# Remodelling a minibinder against secoisolariciresinol dehydrogenase

The binder covered a β-strand of secoisolariciresinol dehydrogenase, a flowering-plant enzyme, together with the largely hydrophobic faces of neighbouring helices. All structures and binding effects here were computed from modelled complexes, not measured.

Target sequence: MCCAVDFTVEKFGTLDIFVNNAGIAEGPSPDIRNVELSEFEKVFAVNVKGTFIGMKHAARIMIPQTKGSIVSVSSVASALGGLAPHGYTGSKYAIVGLTKNVAAELGLHGIRVNCVSPYAVATPLALAHLPEEERTEDAWVGFRAFAARNANLQGVELTSNDVADAVVYLSSDEARYISGVNLMVDGGFTSVNHLFRVFR

Starting binder, 79 residues: GIRYIRILIVTDDPDLLRDLLRNLFRLRDRVAAAGDFFDQLQILIAKQSEDGYSALLVKSTPDETGIFEVEVRNKNARH

Structure prediction before any mutation:
């Protein structure tokens, strides 16, 4: 990360936007007593440590510039339990904590720090719990049907373009007074609960 | 070893940052190009001018073995 950030400045003259895109998930474990700590540690190494390393080195360049935007990709699992395995969920909550605390420091330097928390997107990460031979077209159809059935916002499928557009907004001057937020890109999924069936 | 791949995107889309990020996130979604490698990439972006952006994609870990460089620029931009 250190060499990559220095290479960016050497080659391009500036660092304006840093996106913490990296993320992995572990396989499900239905019994917490049987969670493999090595799997938990892998998830934290990529999702938490990797995000903080990105923030650290972006800040090293952006502070002297007195400008910049850092955006991290989290998940709806940053706001609700029961959506993902333990390591993934803990790591995505941690990204929100880091976003707020790094935003508090970097605000002094005119640098904004935010994250986006998407609902289900049909990506390779979504099927990572399946063996490769089970990642068939039928598995993709099943995932998209499951996501559509459980979505709050009906009739619209969330895509990577929608997540990208949220990242664009947070990175842009149109968001110049937005820092320290966890922006839900979830069609209201984390804002409501339909268990009482008032409307459904 | 180190892998260095340079990609140039020329577009007539007036929102070059949006075009860049949509393409990068679509590339992230297509595992076959990078396997597990791409889902571990961070994205570093520099605005070159009103007519262009450059991006560098690197691993989140200290051991960096591959780099994508992506440039997007306006179709009518001066070279």
């Amino acid at each position: 990360m250190c060499c990559a950030v220095d290479f960016t400045v050497e080659k391009f003259g500036t660092l304006d936007i840093f996106v913490n895109n990296a993320g992995i998930a572990e396989g499900p474990s239905p019994d917490i007593r049987n969670v493999e700590l090595s799997e938990f540690e892998k998830v934290f190494a990529v999702n938490v440590k990797g995000t903080f390393i990105g923030m650290k080195h972006a800040a090293r360049i952006m502070i002297p510039q007195t400008k910049g935007s850092i955006v991290s990709v989290s998940s709806v699992a940053s706001a609700l339990g029961g959506l993902a395995p333990h390591g993934y969920t803990g790591s995505k909550y941690a990204i929100v904590g880091l976003t707020k605390n790094v935003a508090a420091e970097l605000g002094l330097h005119g640098i904004r720090v935010n994250c986006v928390s998407p609902y289900a997107v049909a990506t390779p990460l979504a099927l990572a719990h399946l063996p490769e031979e089970e990642r068939t077209e039928d598995a993709w159809v099943g995932f998209r049907a499951f996501a559509a059935r459980n979505a709050n916002l009906q009739g619209v499928e969330l895509t990577s373009n929608d997540v990208a557009d949220a990242v664009v907004y947070l990175s842009s001057d149109e968001a110049r007074y937005i820092s320290g937020v966890n922006l839900m890109v979830d069609g209201g999924f984390t804002s409501v609960n339909h268990l009482f069936r008032v409307f459904r | 070893g180190i892998r260095y791949i340079r990609i140039l995107i020329v577009t007539d889309d007036p929102d070059l940052l949006r075009d860049l990020l949509r393409n990068l996130f679509r590339l992230r979604d297509r595992v076959a190009a990078a396997g597990d490698f791409f889902d571990q990439l961070q994205i570093l972006i520099a605005k070159q001018s009103e007519d262009g952006y450059s991006a560098l994609l690197v691993k989140s870990t200290p051991d960096e073995t591959g780099i994508f460089e992506v440039e997007v620029r306006n179709k009518n931009a001066r070279h």

The binder's second strand, from Asp39 to Lys47, paired with the target backbone between Gly23 and Asp16. Its helix lay against target residues Ser160 to Val168, and its sheet covered the target's N-terminal helix, including Phe12. Each trial made substitutions in the current lead, initially the starting binder, and was compared with it.

## Trial 1: arginine 22 to histidine, isoleucine 45 to phenylalanine, glutamate 64 to tryptophan

Predicted affinity fell. The binder shifted, position 22 lost its salt bridge to target Asp165, and position 45 lost its backbone pairing with target Asp16 and Ile17. Position 64 stayed out of contact. Disturbed strand pairing was a plausible cause.

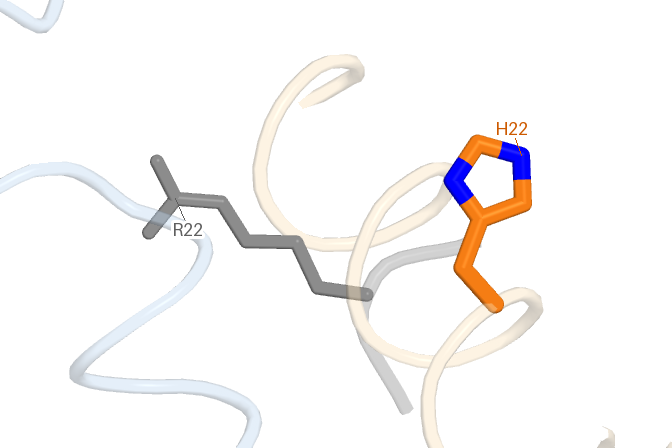
Arginine 22 to histidine, old side chain gray and new orange, with no target residue (blue in other close-ups) near enough to draw. These views use one predicted model apiece and draw its polar contacts as dashes; the text follows the consensus of the predictions, so the two can differ.

## Trial 2: arginine 18 to alanine, aspartate 19 to valine, leucine 44 to phenylalanine

This variant ranked lower. In a shifted pose, position 18 left target Val168, while Val19 found target Ser160, Asn161 and Ala164. Leu44 had nestled among target Val5, Thr8, Leu15 and Phe18; phenylalanine lay against target Ala4 and Phe12 instead, suggesting that the ring fitted the original hollow poorly.

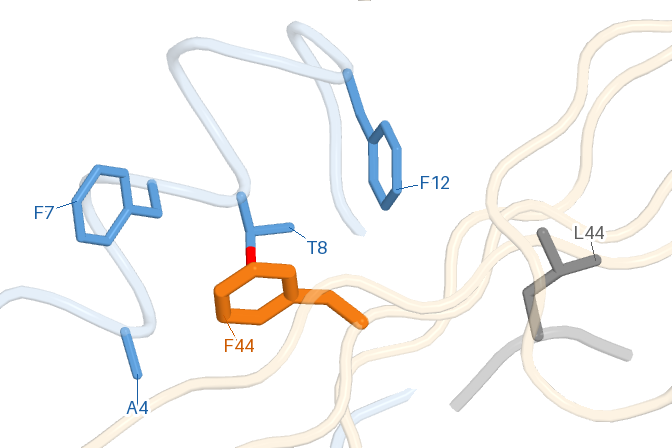
Leucine 44 to phenylalanine, with target Ala4, Phe7, Thr8 and Phe12.

## Trial 3: leucine 17 to valine, aspartate 29 to asparagine, leucine 41 to phenylalanine

The modelled interaction got weaker. The shorter Val17 only grazed target Ile17, and Asn29 lost the aspartate's hydrogen bond to target Ser160. Position 41 exchanged backbone pairing with target Ala22 for a hydrogen bond to neighbouring Asn21. Any of these could have contributed.

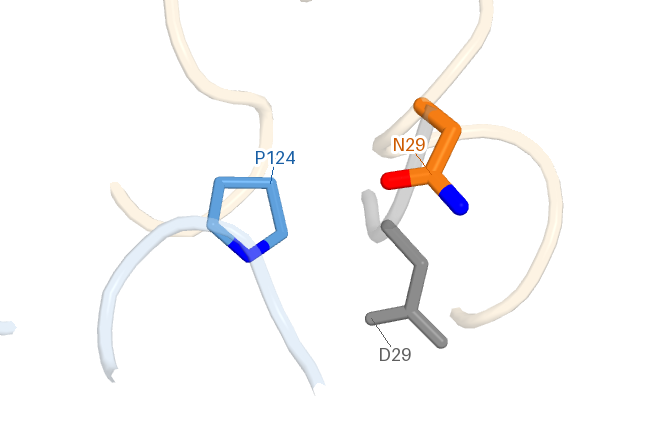
Aspartate 29 to asparagine, with target Pro124.

## Trial 4: arginine 18 to asparagine, isoleucine 43 to tryptophan

Predicted binding was much weaker, and the binder could not be placed reliably. Arg18 had rested on target Val168, and Ile43 had paired with target Val19. A bulky indole midway along the paired strand may have been hard to accommodate.

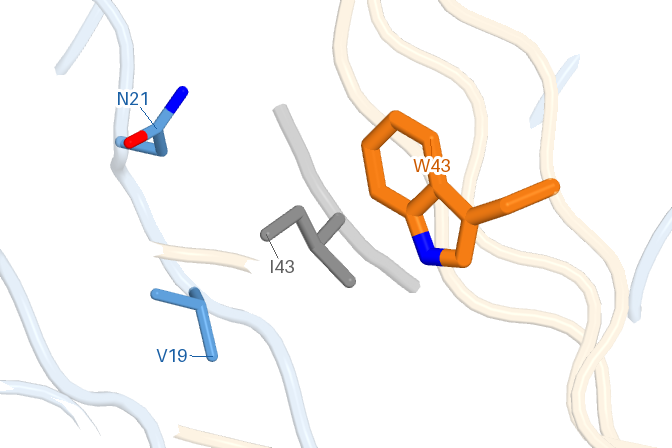
Isoleucine 43 to tryptophan, with target Val19 and Asn21.

## Trial 5: arginine 18 to alanine, leucine 41 to arginine

Predicted affinity fell sharply, leaving no dependable pose. Alanine removed most of the side chain that had reached target Val168, and arginine put a charge where the strand had paired with target Ala22, perhaps a costly place to shed water.

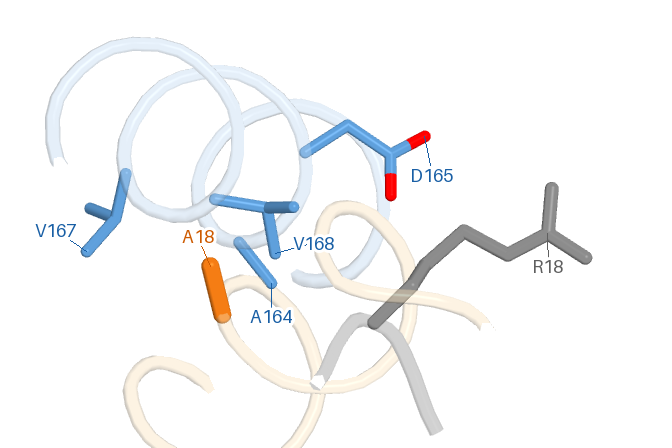
Arginine 18 to alanine, with target Ala164, Asp165, Val167 and Val168.

## Trial 6: aspartate 39 to serine, isoleucine 43 to threonine

The pair ranked far lower, with no well-defined complex. The original residues had paired with target Gly23 and Val19. Serine and threonine can make the same backbone bonds, so the side chains presumably mattered too; threonine keeps isoleucine's branching but sacrifices hydrophobic surface.

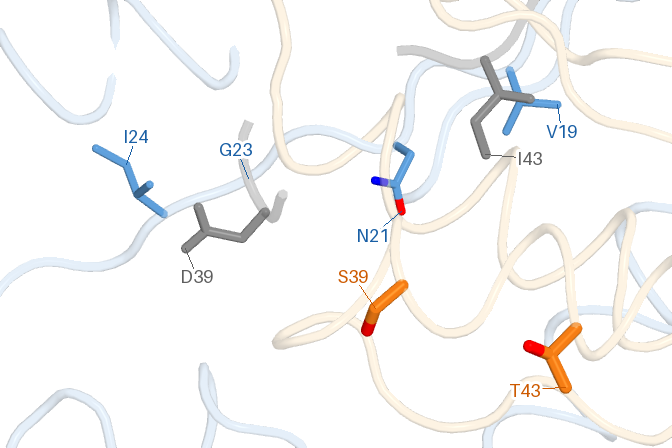
Isoleucine 43 to threonine and aspartate 39 to serine, with target Val19, Asn21, Gly23 and Ile24.

## Trial 7: isoleucine 43 to lysine, leucine 44 to tryptophan

These substitutions were predicted to impair binding severely. No trustworthy pose emerged, but a charge beside target Val19 and an oversized ring in Leu44's hydrophobic hollow were both plausible liabilities.

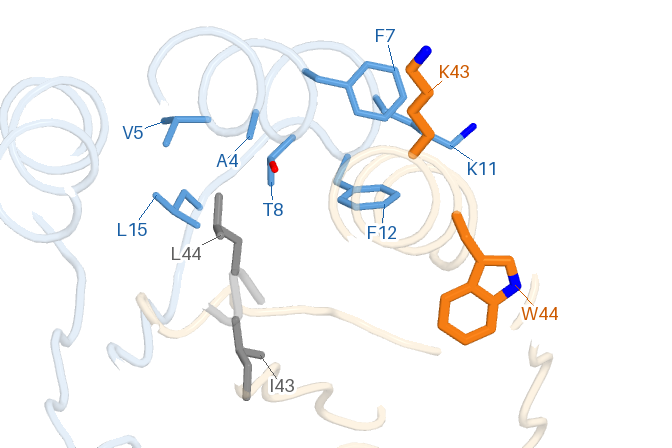
Leucine 44 to tryptophan and isoleucine 43 to lysine, with target residues including Val5, Thr8, Phe12 and Leu15.

## Trial 8: tyrosine 4 to phenylalanine, arginine 22 to histidine, phenylalanine 25 to arginine

Predicted binding was essentially unchanged, and the current lead stayed. Position 4 remained marginal, position 22 lost its salt bridge to target Asp165, and position 25 no longer covered target Val163 and Ala164. As the pose shifted, binder Arg6 gained a hydrogen bond to the backbone of target Phe12, though the contacts did not fully explain the tolerance.

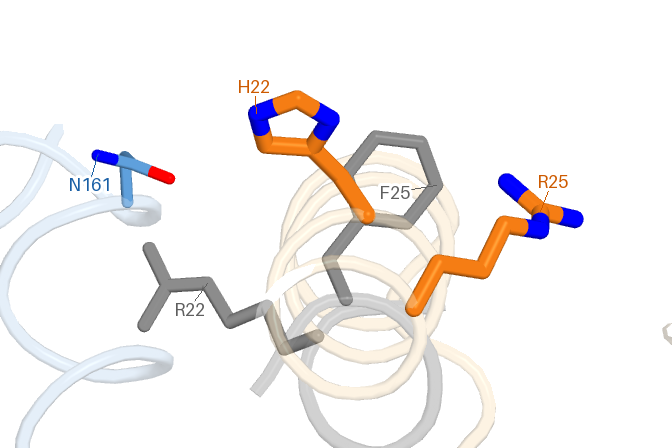
Phenylalanine 25 to arginine and arginine 22 to histidine, with target Asn161.

## Trial 9: arginine 28 to tyrosine, glutamine 48 to phenylalanine

The modelled interaction became far weaker, and the binder's placement uncertain. Arg28 had only brushed target Asn21, Thr123 and Ser160, while Gln48 had leaned on target Phe12. Such modest contacts did not account for so large a loss.

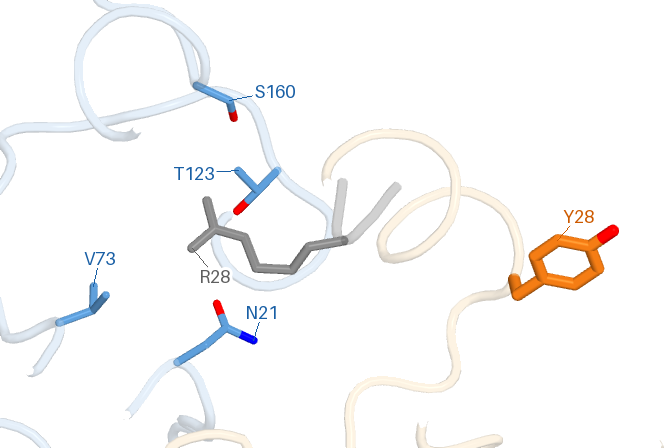
Arginine 28 to tyrosine, with target Asn21, Val73, Thr123 and Ser160.

## Trial 10: arginine 28 to methionine, isoleucine 43 to tyrosine, isoleucine 45 to tyrosine

This combination ranked far lower and gave no reliable pose. Besides removing Arg28's charge, it replaced the isoleucines paired with target Val19, Ile17 and Asp16, where large rings may have crowded the junction between the sheets.

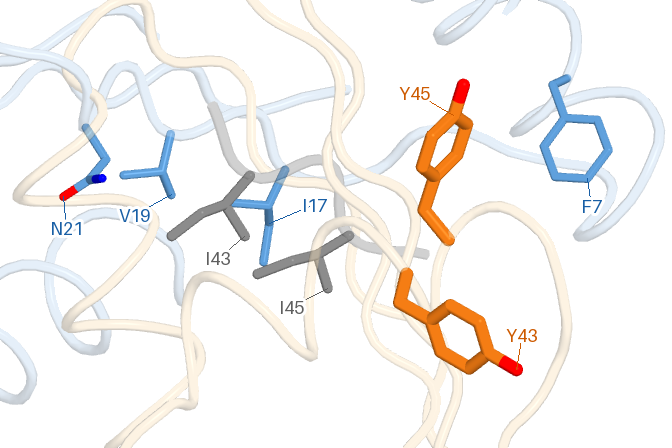
Isoleucines 43 and 45 to tyrosine, with target Phe7, Ile17, Val19 and Asn21.

## Trial 11: arginine 28 to threonine, isoleucine 43 to tyrosine, alanine 55 to methionine

Predicted affinity dropped steeply, again without a settled pose. Ala55 had made no lasting target contact. Every variant replacing Ile43 had fared badly, suggesting a need for its aliphatic shape, although other substitutions always came along.

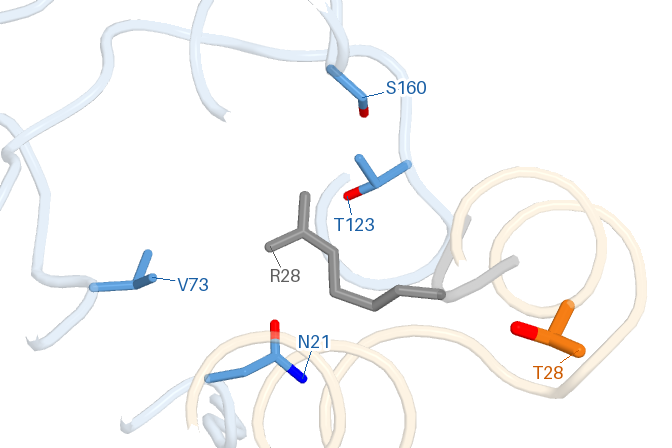
Arginine 28 to threonine, with target Asn21, Val73, Thr123 and Ser160.

## Trial 12: arginine 28 to isoleucine, glutamine 42 to glutamate, glutamate 64 to glycine

Predicted binding was weaker. The binder moved, with neither Ile28 nor Gly64 in steady contact. Position 42 left target Met1 and Phe18 for Phe12, possibly because a carboxylate suited that nonpolar spot less than a neutral amide.

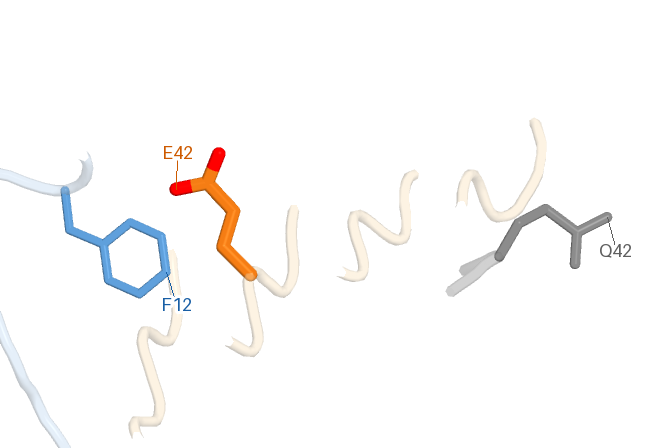
Glutamine 42 to glutamate, with target Phe12.

## Trial 13: leucine 21 to tyrosine, arginine 22 to proline, glutamate 64 to asparagine

The variant ranked far below the current lead and could not be positioned with confidence. Leu21 and Arg22 had engaged target Val168 and Asp165, whereas Glu64 had lacked a steady partner. Proline, having no amide hydrogen, may have disrupted the helix, and tyrosine may have crowded its contact face.

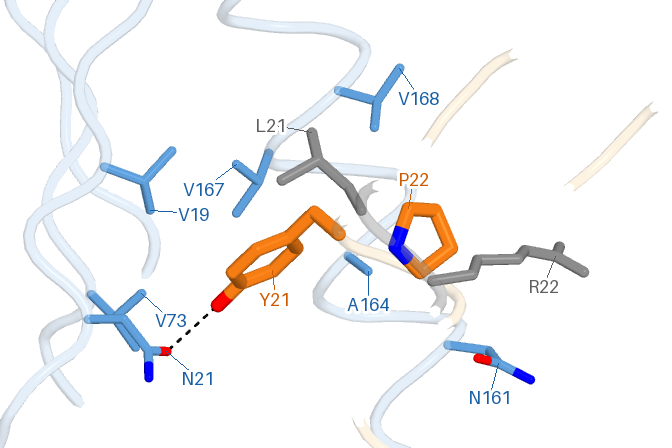
Leucine 21 to tyrosine and arginine 22 to proline, with target residues including Asn161, Ala164, Val167 and Val168.

## Trial 14: alanine 46 to serine, glycine 66 to leucine

Predicted affinity rose sharply, and this variant became the current lead. Ser46 kept alanine's packing against target Phe12 and added a hydrogen bond to the backbone of target Thr14, a polar contact bought with little extra bulk. The pose shifted: Arg28 hydrogen-bonded to target Ser160, Leu41 paired with target Asn21, and Leu44 reached target Ala4. Leu66 made no steady contact, so serine offered the more direct explanation, but neither substitution was tested alone.

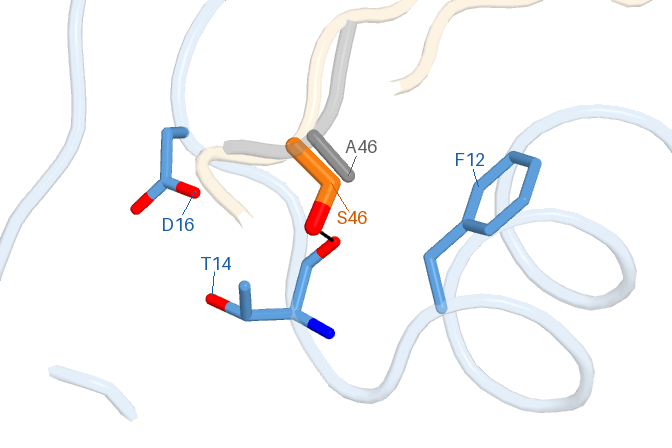
Alanine 46 to serine, with target Phe12, Thr14 and Asp16.

## Trial 15: leucine 21 to serine, arginine 26 to serine, glutamine 48 to phenylalanine

The modelled interaction got much weaker, with no credible pose. In the current lead, Leu21 covered target Val167 and Val168, Arg26 skimmed target Asn161, and Gln48 hydrogen-bonded to the backbone of target Phe12. Losing both the leucine's hydrophobic cover and the glutamine's amide probably hurt.

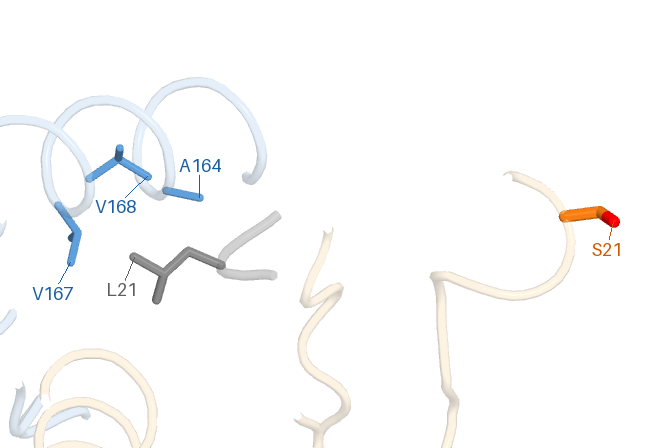
Leucine 21 to serine, with target Ala164, Val167 and Val168.

## Trial 16: phenylalanine 25 to proline, valine 58 to isoleucine

Predicted binding weakened greatly, and the complex was poorly defined. Phe25 had sat on target Val163 and Ala164, while Val58 had scarcely reached target Ala4. Since trial 8 had tolerated arginine at 25, helix distortion by proline seemed likelier than loss of the ring.

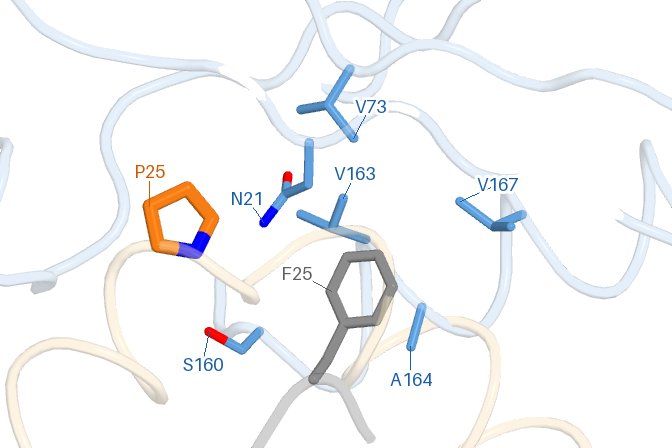
Phenylalanine 25 to proline, with target residues including Ser160, Val163, Ala164 and Val167.

## Trial 17: aspartate 36 to histidine, leucine 41 to isoleucine, lysine 59 to glutamine

These substitutions were predicted to improve binding and were kept. Ile41 preserved the pairing and packing with target Asn21, while positions 36 and 59 remained without steady contacts. Arg28 moved its packing from target Asn21 to Leu125, Asp29 gained a hydrogen bond to target Thr123 and packing against target Pro124, and Leu56 left target Thr8. Isoleucine's β-branching may have steadied the strand, but its contribution was not isolated.

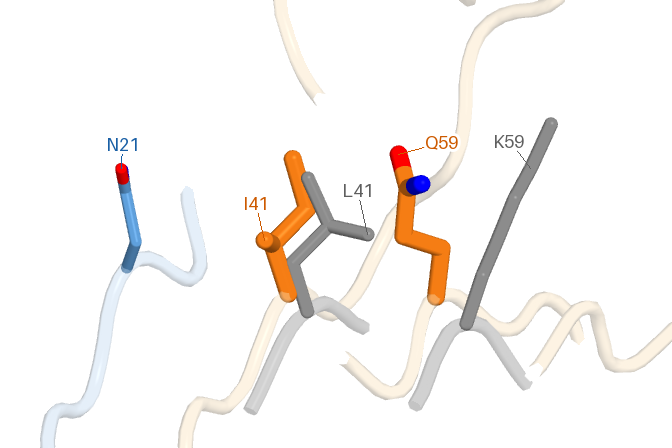
Leucine 41 to isoleucine and lysine 59 to glutamine, with target Asn21.

## The final design and what the target wants

The best design came from trial 17, carrying Ser46 and Leu66 along with His36, Ile41 and Gln59. It ranked far higher than the start, with a confidently predicted interface.

Final binder: GIRYIRILIVTDDPDLLRDLLRNLFRLRDRVAAAGHFFDQIQILISKQSEDGYSALLVQSTPDETLIFEVEVRNKNARH

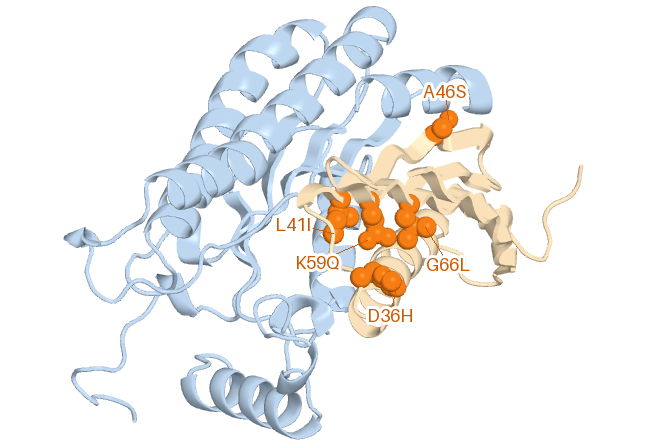
The final complex, target pale blue and binder pale orange, with side chains that differ from the start as orange spheres.

The predictions favored a binder strand paired along target Asp16 to Gly23, with medium-sized aliphatic side chains: isoleucine at 41, 43 and 45, and leucine at 44 in the hydrophobic hollow. Near target Phe12 and Thr14, they favored a design whose Ser46 and Gln48 could hydrogen-bond to backbone. On the helix, the preferred arrangement set hydrophobic Leu17 and Leu21 against target Ile17, Val167 and Val168, and polar Arg28 and Asp29 against target Asn21, Thr123 and Ser160. The contacts of binder Arg22 and Phe25 appeared more negotiable, at least in the starting design.

With the caution that substitutions always came in groups, the predictions argued against aromatic or charged replacements across binder positions 41 to 45, a polar residue at 21 or 43, phenylalanine at 48, loss of Arg28, and proline in the helix.